The target is inorganic diphosphatase, the enzyme that splits pyrophosphate into phosphate. Its binding site for our nanobody spans a helix near the N-terminus, the strand that follows and nearby loops, mixing acidic and hydrophobic side chains.

Target sequence: MTDFWKRLDELVVTSEIVIDRPEGTAHPRYPAFVYPHDYGYLEGTSSMDGDGIDVWVGSLEEGMVTAVICTIDMTKRDSEMKILLDCTPEEAKTILATHNNGPQSGILLTRNKQI

Starting nanobody: QVQLVESGGGVVQPGRSLRLSCAASGFTARLNLMGWYRQAPGKQRELVASIISGSGYTNYADSVKGRFTISRDNSKNTMYLQMNSLKPEDTAVYYCATFGLRISGSGSYDHWGQGTQVTVSS

In silico complex, binder last:
Amino acid sequence: MTDFWKRLDELVVTSEIVIDRPEGTAHPRYPAFVYPHDYGYLEGTSSMDGDGIDVWVGSLEEGMVTAVICTIDMTKRDSEMKILLDCTPEEAKTILATHNNGPQSGILLTRNKQI
Amino acid sequence: QVQLVESGGGVVQPGRSLRLSCAASGFTARLNLMGWYRQAPGKQRELVASIISGSGYTNYADSVKGRFTISRDNSKNTMYLQMNSLKPEDTAVYYCATFGLRISGSGSYDHWGQGTQVTVSS
Repeated sequence: MTDFWKRLDELVVTSEIVIDRPEGTAHPRYPAFVYPHDYGYLEGTSSMDGDGIDVWVGSLEEGMVTAVICTIDMTKRDSEMKILLDCTPEEAKTILATHNNGPQSGILLTRNKQI
Repeated sequence: QVQLVESGGGVVQPGRSLRLSCAASGFTARLNLMGWYRQAPGKQRELVASIISGSGYTNYADSVKGRFTISRDNSKNTMYLQMNSLKPEDTAVYYCATFGLRISGSGSYDHWGQGTQVTVSS
């Protein structure tokens, strides 16, 4: 896992992070869903849906990658990795819950700090 | 209010060594990239070496691989460039630079030092 988190750090620090779903805004197709935290993507990277790798930004303001969520979506029949920046454990739990709804399931992976 | 202070430049003979230092202050992001860039007269500024704060991953220009070593002091935001087997072609102004996380609307920006002259000549 050490090399995975090192590569993720490299990817994050070398990418522009675009927030296109600010905290408190409604989902464009499902307005009952309100984003609990800032959500966006790494510009210039690729994911299964053709946009950049997704990113959630929490409240820590430390500038670090704290976790990832890996999702399986049975409607899209795909999997994705979503990066959690500066998320407290409570924020990560809230975010994970948004990815365990309907056809989507997620698991949370927190980084090991032994480097 | 990030400040970068380079030191260690000078005039040396070919084959000798120099060690550059870059002390960084005012950083808030734990994940950042620091690097050394150089610009010779009449040439474009080029990357020499870079290091990522958390992972320690390094990257080197082909022209310096095996001769230069970048490192970072874990106890402070200080970066070093050990330059061995110096050649006249290494003559340039060397700049320290740092790049934090670039979140849209956050105001995090690239920062550059003023540069330090390295001259390799007999």

Every complex here is modeled and every outcome predicted, with nothing measured. Numbering runs sequentially along each chain, without an antibody scheme.

Initially, the binder's CDR1 loop meets target V13, E62 and G63, CDR2 lies against the target helix around E10, and CDR3 pairs its backbone with target I17. Each step makes swaps in the best design so far, the incumbent.

The A29->I + I52->F + I103->V form is predicted to grip the target far less tightly. Binder I52 had rested on target E10 and V13, and binder I103 on target I17 and I19. A ring might crowd the first spot and valine underfill the second, but no reliable complex emerges to check.

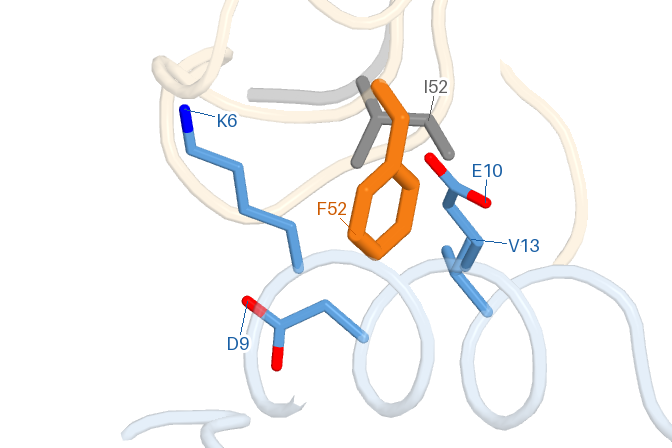
I52->F overlaid on the earlier pose, old side chain gray, new orange, and target K6, D9, E10 and V13 blue. Only one of the repeated predictions is pictured each time, with dashes for its possible hydrogen bonds; some don't hold up in repeat predictions, and the text doesn't count them.

Predicted affinity following G54->I turns out about the same. Glycine had no steady partner, whereas isoleucine reaches target M1 and I115, and binder L101 loses target V13. Chain ends are often mobile, so touching them may be worth little. The starting design stays.

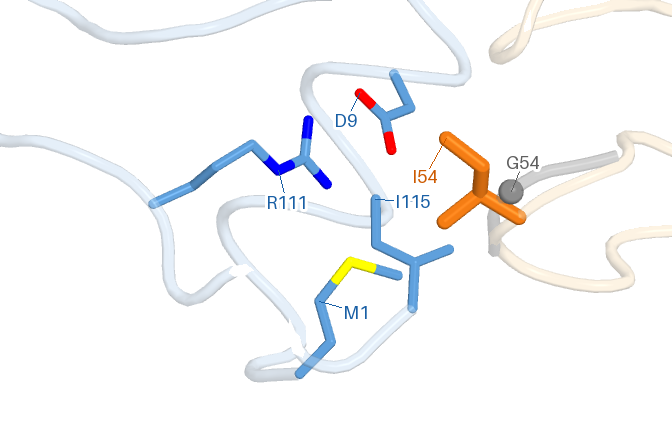
G54->I with target M1, D9, R111 and I115.

In silico, the S55->T + Y57->R + I103->V variant's affinity declines sharply. Binder S55 and Y57 had leaned on target K6 and E10, and the variant cannot be placed with confidence. Valine at 103 has now appeared in two large losses, though never alone.

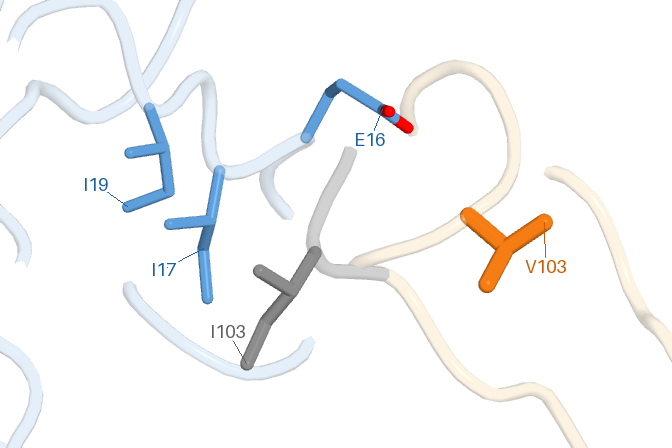
I103->V overlaid on the earlier pose, with target E16, I17 and I19.

Next comes A29->S + S55->N + G100->S + G107->R, a large predicted regression. Of these binder residues, only S55 had a firm contact, with target K6. Replacing two glycines could restrict CDR3's shape, but there is no dependable structure to confirm it.

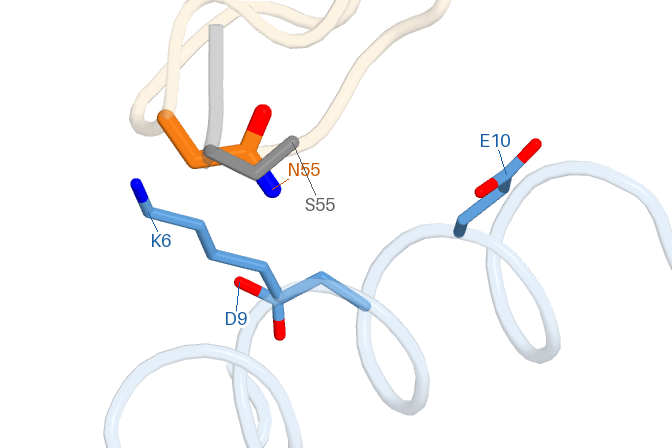
S55->N with target K6, D9 and E10.

For A29->N + R30->K + G54->I + S106->R, predicted affinity rises, making this the incumbent. Binder N29 settles against target G63, where alanine only grazed target E62. Binder K30 keeps arginine's backbone hydrogen bond and salt bridge to E62, and R106 forms a new salt bridge with target D38. Since I54 was neutral alone, the added contacts at 29 and 106 are plausible contributors, though neither is isolated.

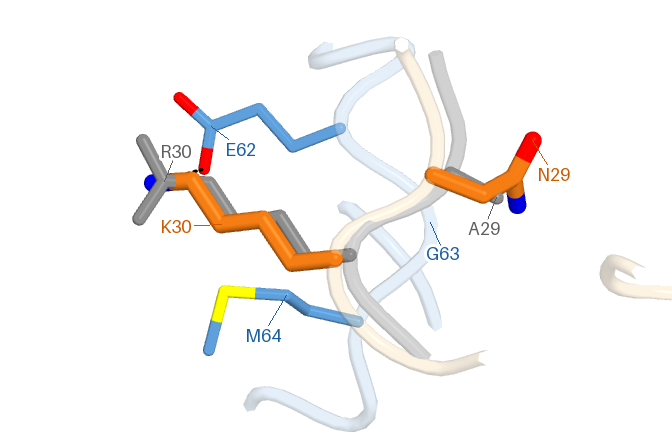
R30->K and A29->N with target E62, G63 and M64.

The Y57->L form is predicted to grip more tightly and is carried forward. Leucine lies against target E10 just as tyrosine did, while binder I54 now reaches target M1. The gain belongs to this single swap, perhaps because a smaller aliphatic side chain seats CDR2 more comfortably on the helix.

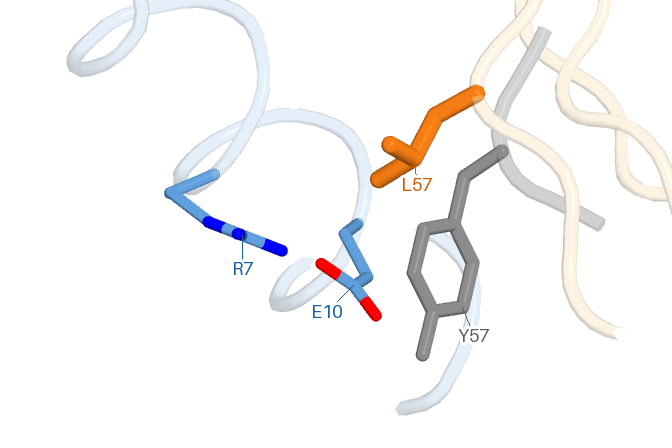
Y57->L with target R7 and E10.

Computed affinity following N29->D + L33->F + R102->M turns out far lower, with no trustworthy bound arrangement. The old residues touched target G63, V13 and E16, respectively. Adding a negative charge and removing a positive one probably suits this acidic surface poorly, and phenylalanine may crowd V13.

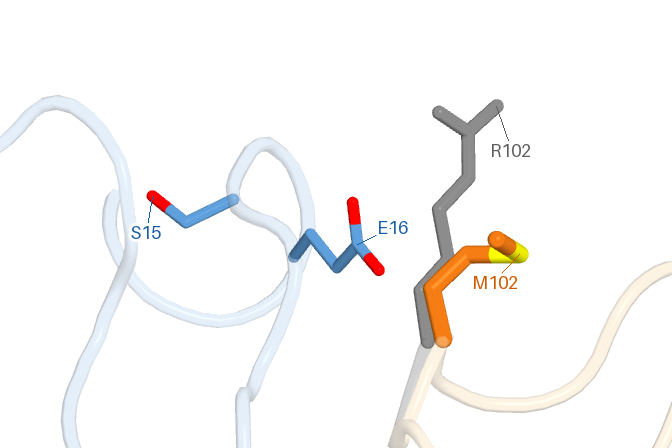
R102->M with target S15 and E16.

In silico, affinity declines with N29->S + K30->R + L101->P + S104->G. Binder P101 adds contacts with target V12 and L85, but the salt bridges to target E62 and D38 disappear, as does serine's hydrogen bond to the backbone of target I19. The extra hydrophobic contact apparently cannot repay those polar losses.

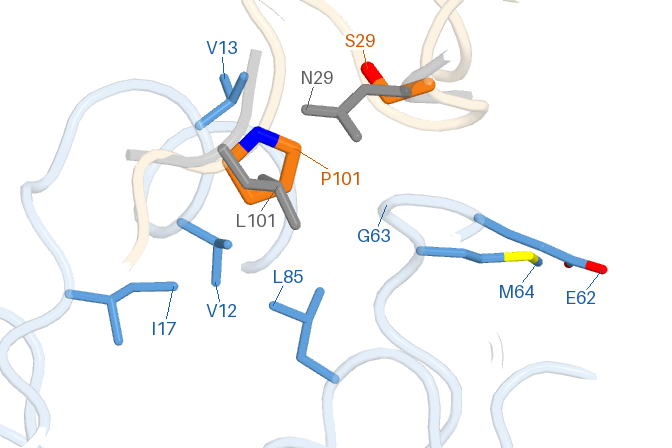
L101->P and N29->S with target V12, E62, G63 and L85.

The combination K30->R + I54->G + L101->I + R106->S is a predicted regression from the incumbent. Binder I101 gains target L85, but G54 gives up target M1, R30 lacks the bridge to target E62, and S106 cannot keep the one to target D38. CDR3 also lets go of target I19, so several losses could share the blame.

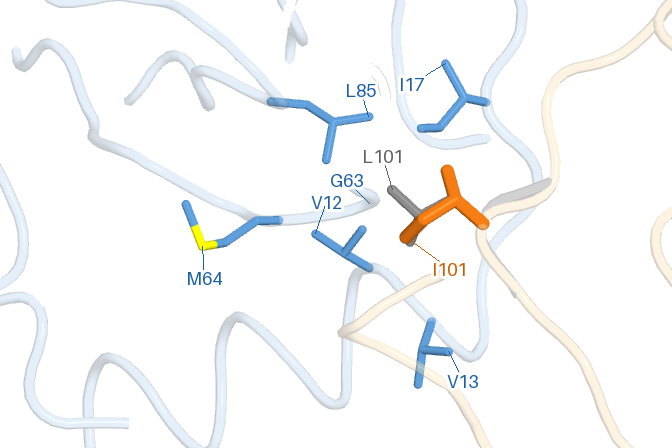
L101->I with target V12, V13, G63 and L85.

For N29->Q + L57->R + R102->Y, predicted affinity falls steeply. Binder R57 gains a salt bridge with target E10 but sits near target R7, whose like charge may offset it. Binder Q29 loses target G63, and Y102 keeps the old contacts while removing a positive charge beside target E16. A new salt bridge has to be judged with its surroundings.

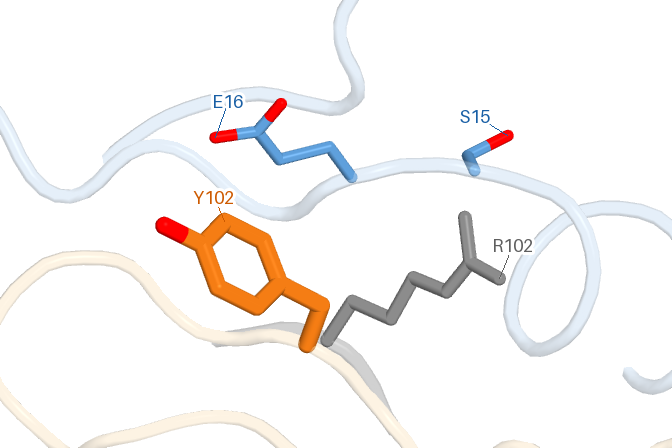
R102->Y with target S15 and E16.

The L31->T + G100->I + R102->S + S104->Y form is expected to grip far less tightly, and its position on the target is unresolved. Binder L31 had covered target D9 and V13, while R102 and S104 made backbone bonds to target I17. The swaps may disturb both footholds at once.

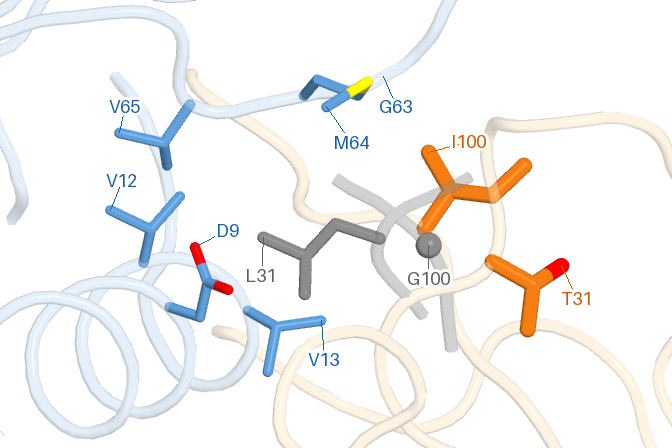
L31->T and G100->I overlaid on the earlier pose, with target D9, V12, V13 and G63.

Modeled affinity following I52->Y + I103->M + S104->L turns out much lower, without a convincing complex. Leucine lacks the hydroxyl that binder S104 offered the backbone of target I19. Tyrosine and methionine may also fit poorly where the isoleucines met target E10, I17 and I19.

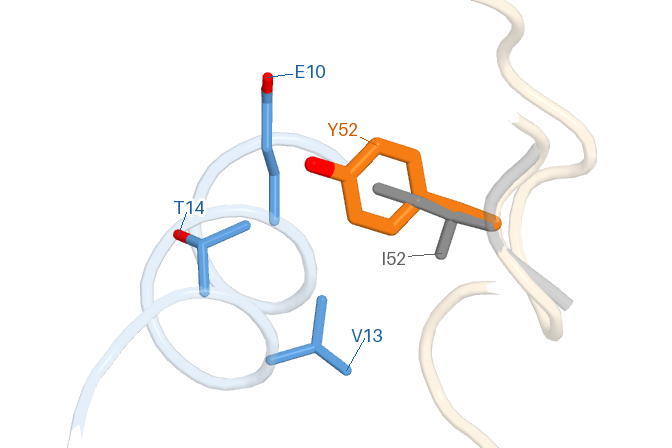
I52->Y overlaid on the earlier pose, with target E10, V13 and T14.

In silico, the N29->K + K30->Y + L31->N + L33->E variant's affinity drops far below the incumbent's. Binder K29 has no steady partner, Y30 loses the salt bridge and backbone bond to target E62, and N31 takes up a backbone bond there while leaving target D9 and V13. Binder E33 sets a charge against hydrophobic V13, probably a poor trade for leucine.

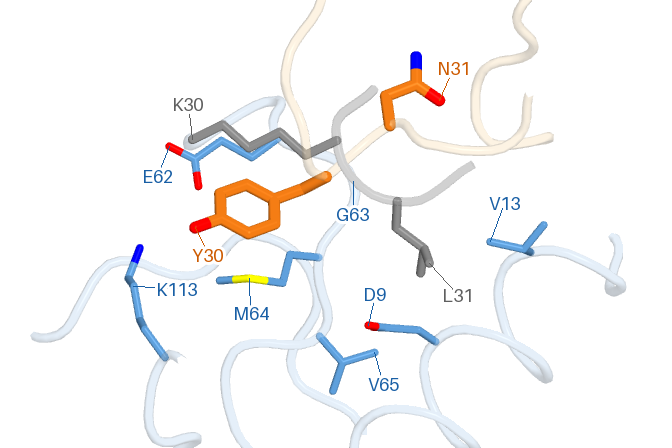
L31->N and K30->Y with target D9, V13, E62 and G63.

Next is K30->R + N32->K + L57->I + R102->K, a large predicted regression. Three swaps are conservative, while the fourth puts a long, charged side chain where binder N32 only brushed target V13. That makes K32 a suspect, but the modeled placement is too uncertain to settle it.

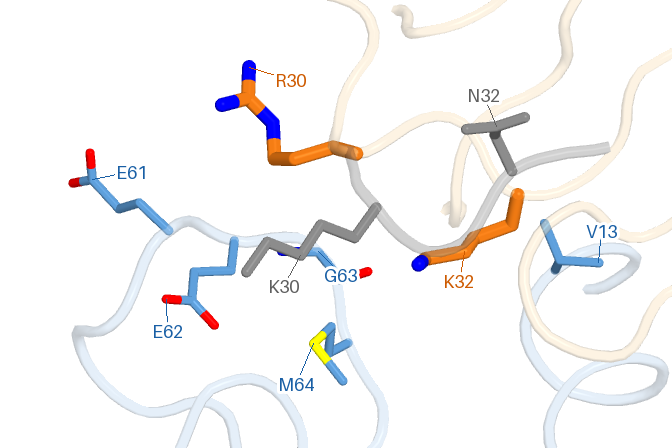
K30->R and N32->K overlaid on the earlier pose, with target V13, E62 and M64.

For I54->K, predicted affinity falls a long way. The side chain moves from target M1 to M64, and binder K30 loses its own M64 contact along with its backbone bond and salt bridge to target E62. Glycine and isoleucine performed alike here, so the likely problem is that lysine disrupts CDR1's hold.

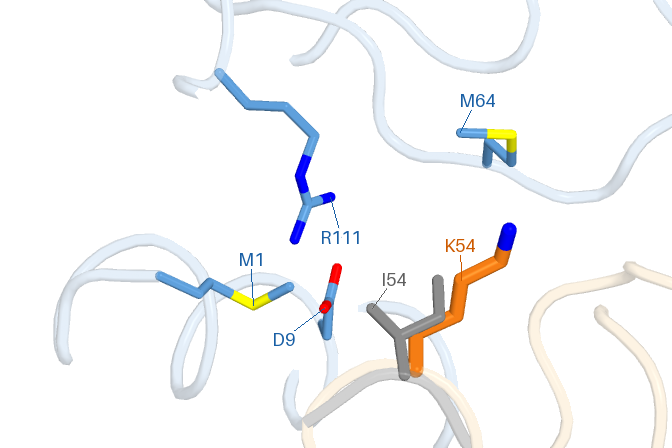
I54->K with target M1, D9, M64 and R111.

The L101->I + R102->K + S104->R form is predicted to grip more tightly and becomes the incumbent. Binder R104 forms salt bridges with target E16 and E43 and lies against target V18, while binder I101 adds target L85. The backbone bonds from 102 and 104 to target I17 survive, although contact with target I19 goes. Arginine's match to the acidic pair is an appealing explanation, but the three swaps share the result.

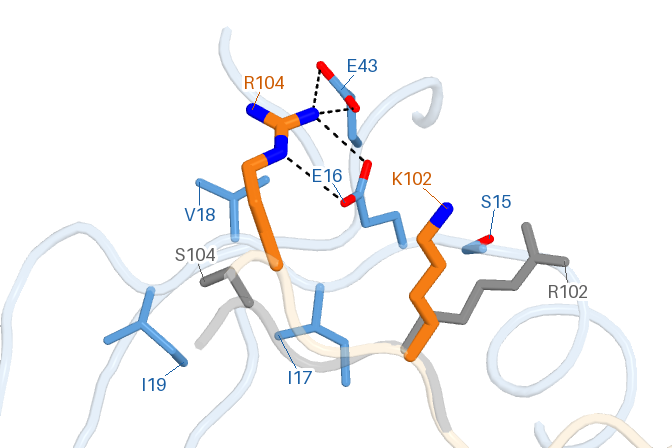
S104->R and R102->K with target E16, I17, V18 and E43.

Computed affinity following L57->I is essentially unchanged, so leucine stays. The contact moves from target E10 to K6, one helical turn away, suggesting that either aliphatic shape can find a seat.

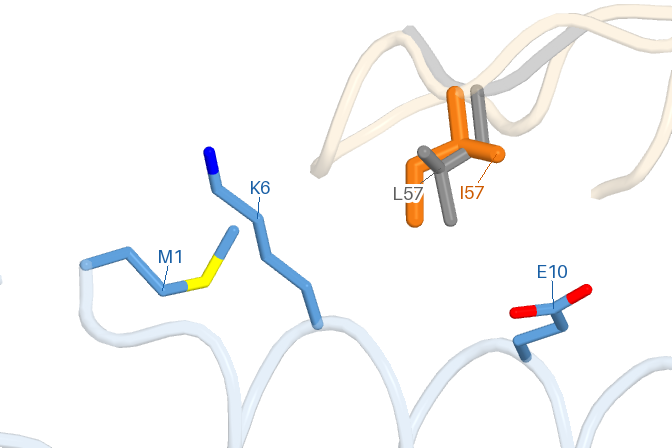
L57->I with target M1, K6 and E10.

In silico, affinity declines heavily with N29->K + K30->R + N32->K + R104->S. The binder shifts, with K29 bridging to target E61, R30 to target D86, and K32 bonding to the backbone of target V13. Meanwhile binder L31 leaves target D9, V12 and V13, and the bridges to target E16, E43 and E62 vanish. The new pairings seem a poor substitute for the old fit.

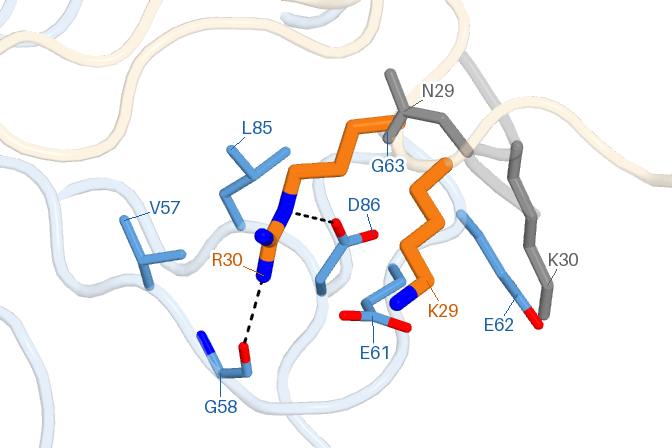
K30->R and N29->K with target E61, E62 and D86, the old binder overlaid on the new pose.

The combination K30->T + L31->S + I54->H is a large predicted regression. Binder T30 and S31 hold no steady contacts, probably being too short and polar to replace lysine and leucine. Binder H54, where isoleucine had only skimmed the surface, takes over target E62 and M64, evidently without making up the difference.

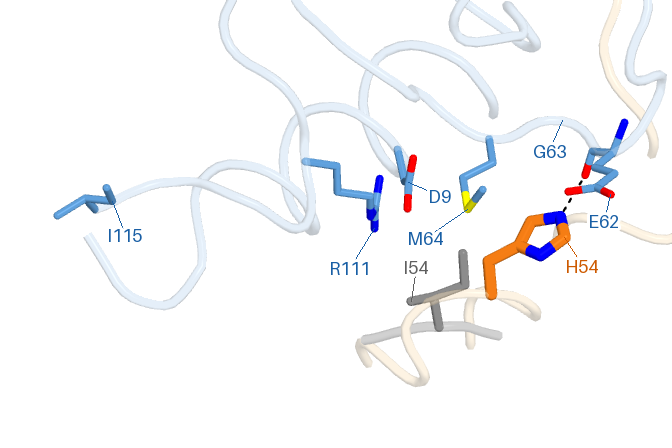
I54->H with target D9, E62, M64 and R111.

The best design overall carries A29->N + R30->K + G54->I + Y57->L + L101->I + R102->K + S104->R + S106->R. It is predicted to bind far better than the start, with a confidently modeled interface.

Final sequence: QVQLVESGGGVVQPGRSLRLSCAASGFTNKLNLMGWYRQAPGKQRELVASIISISGLTNYADSVKGRFTISRDNSKNTMYLQMNSLKPEDTAVYYCATFGIKIRGRGSYDHWGQGTQVTVSS

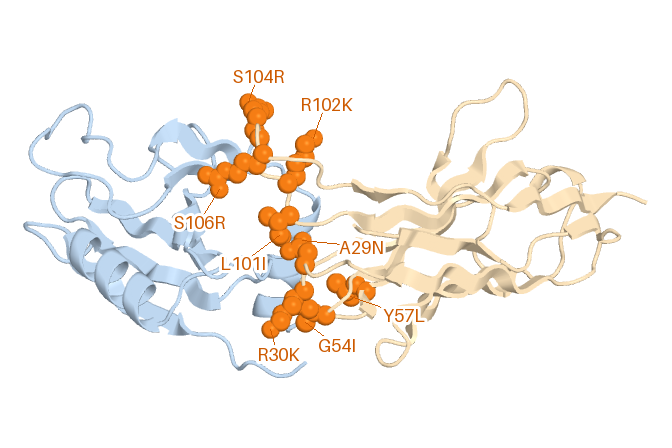
The final complex, target pale blue and binder pale orange, with changed side chains as orange spheres.

The predictions favor a hydrophobic center with positive charges placed around it. Binder L31, L33 and I52 cover the target helix around V13, I101 meets target L85, and I103 rests on target I17. Medium aliphatic side chains suit these spots, and position 57 too, where leucine beats tyrosine and isoleucine does about as well. Backbone hydrogen bonds tie binder 30 and 31 to target E62 and G63, with N29 alongside, and binder 102 and 104 to target I17. Around them, the favored design pairs binder K30 with target E62, R104 with target E16 and E43, and R106 with target D38, and keeps a basic residue at 102.

The clearest thing to avoid is lysine at binder 54. More tentatively, since these swaps came in groups, the predictions disfavor polar residues at 31, aromatics at 52, lysine at 32, replacing L33 or I103, and removing the charge at 102. Added positive charge appears useful where it reaches a target acid while leaving the hydrophobic center and backbone pairing in place.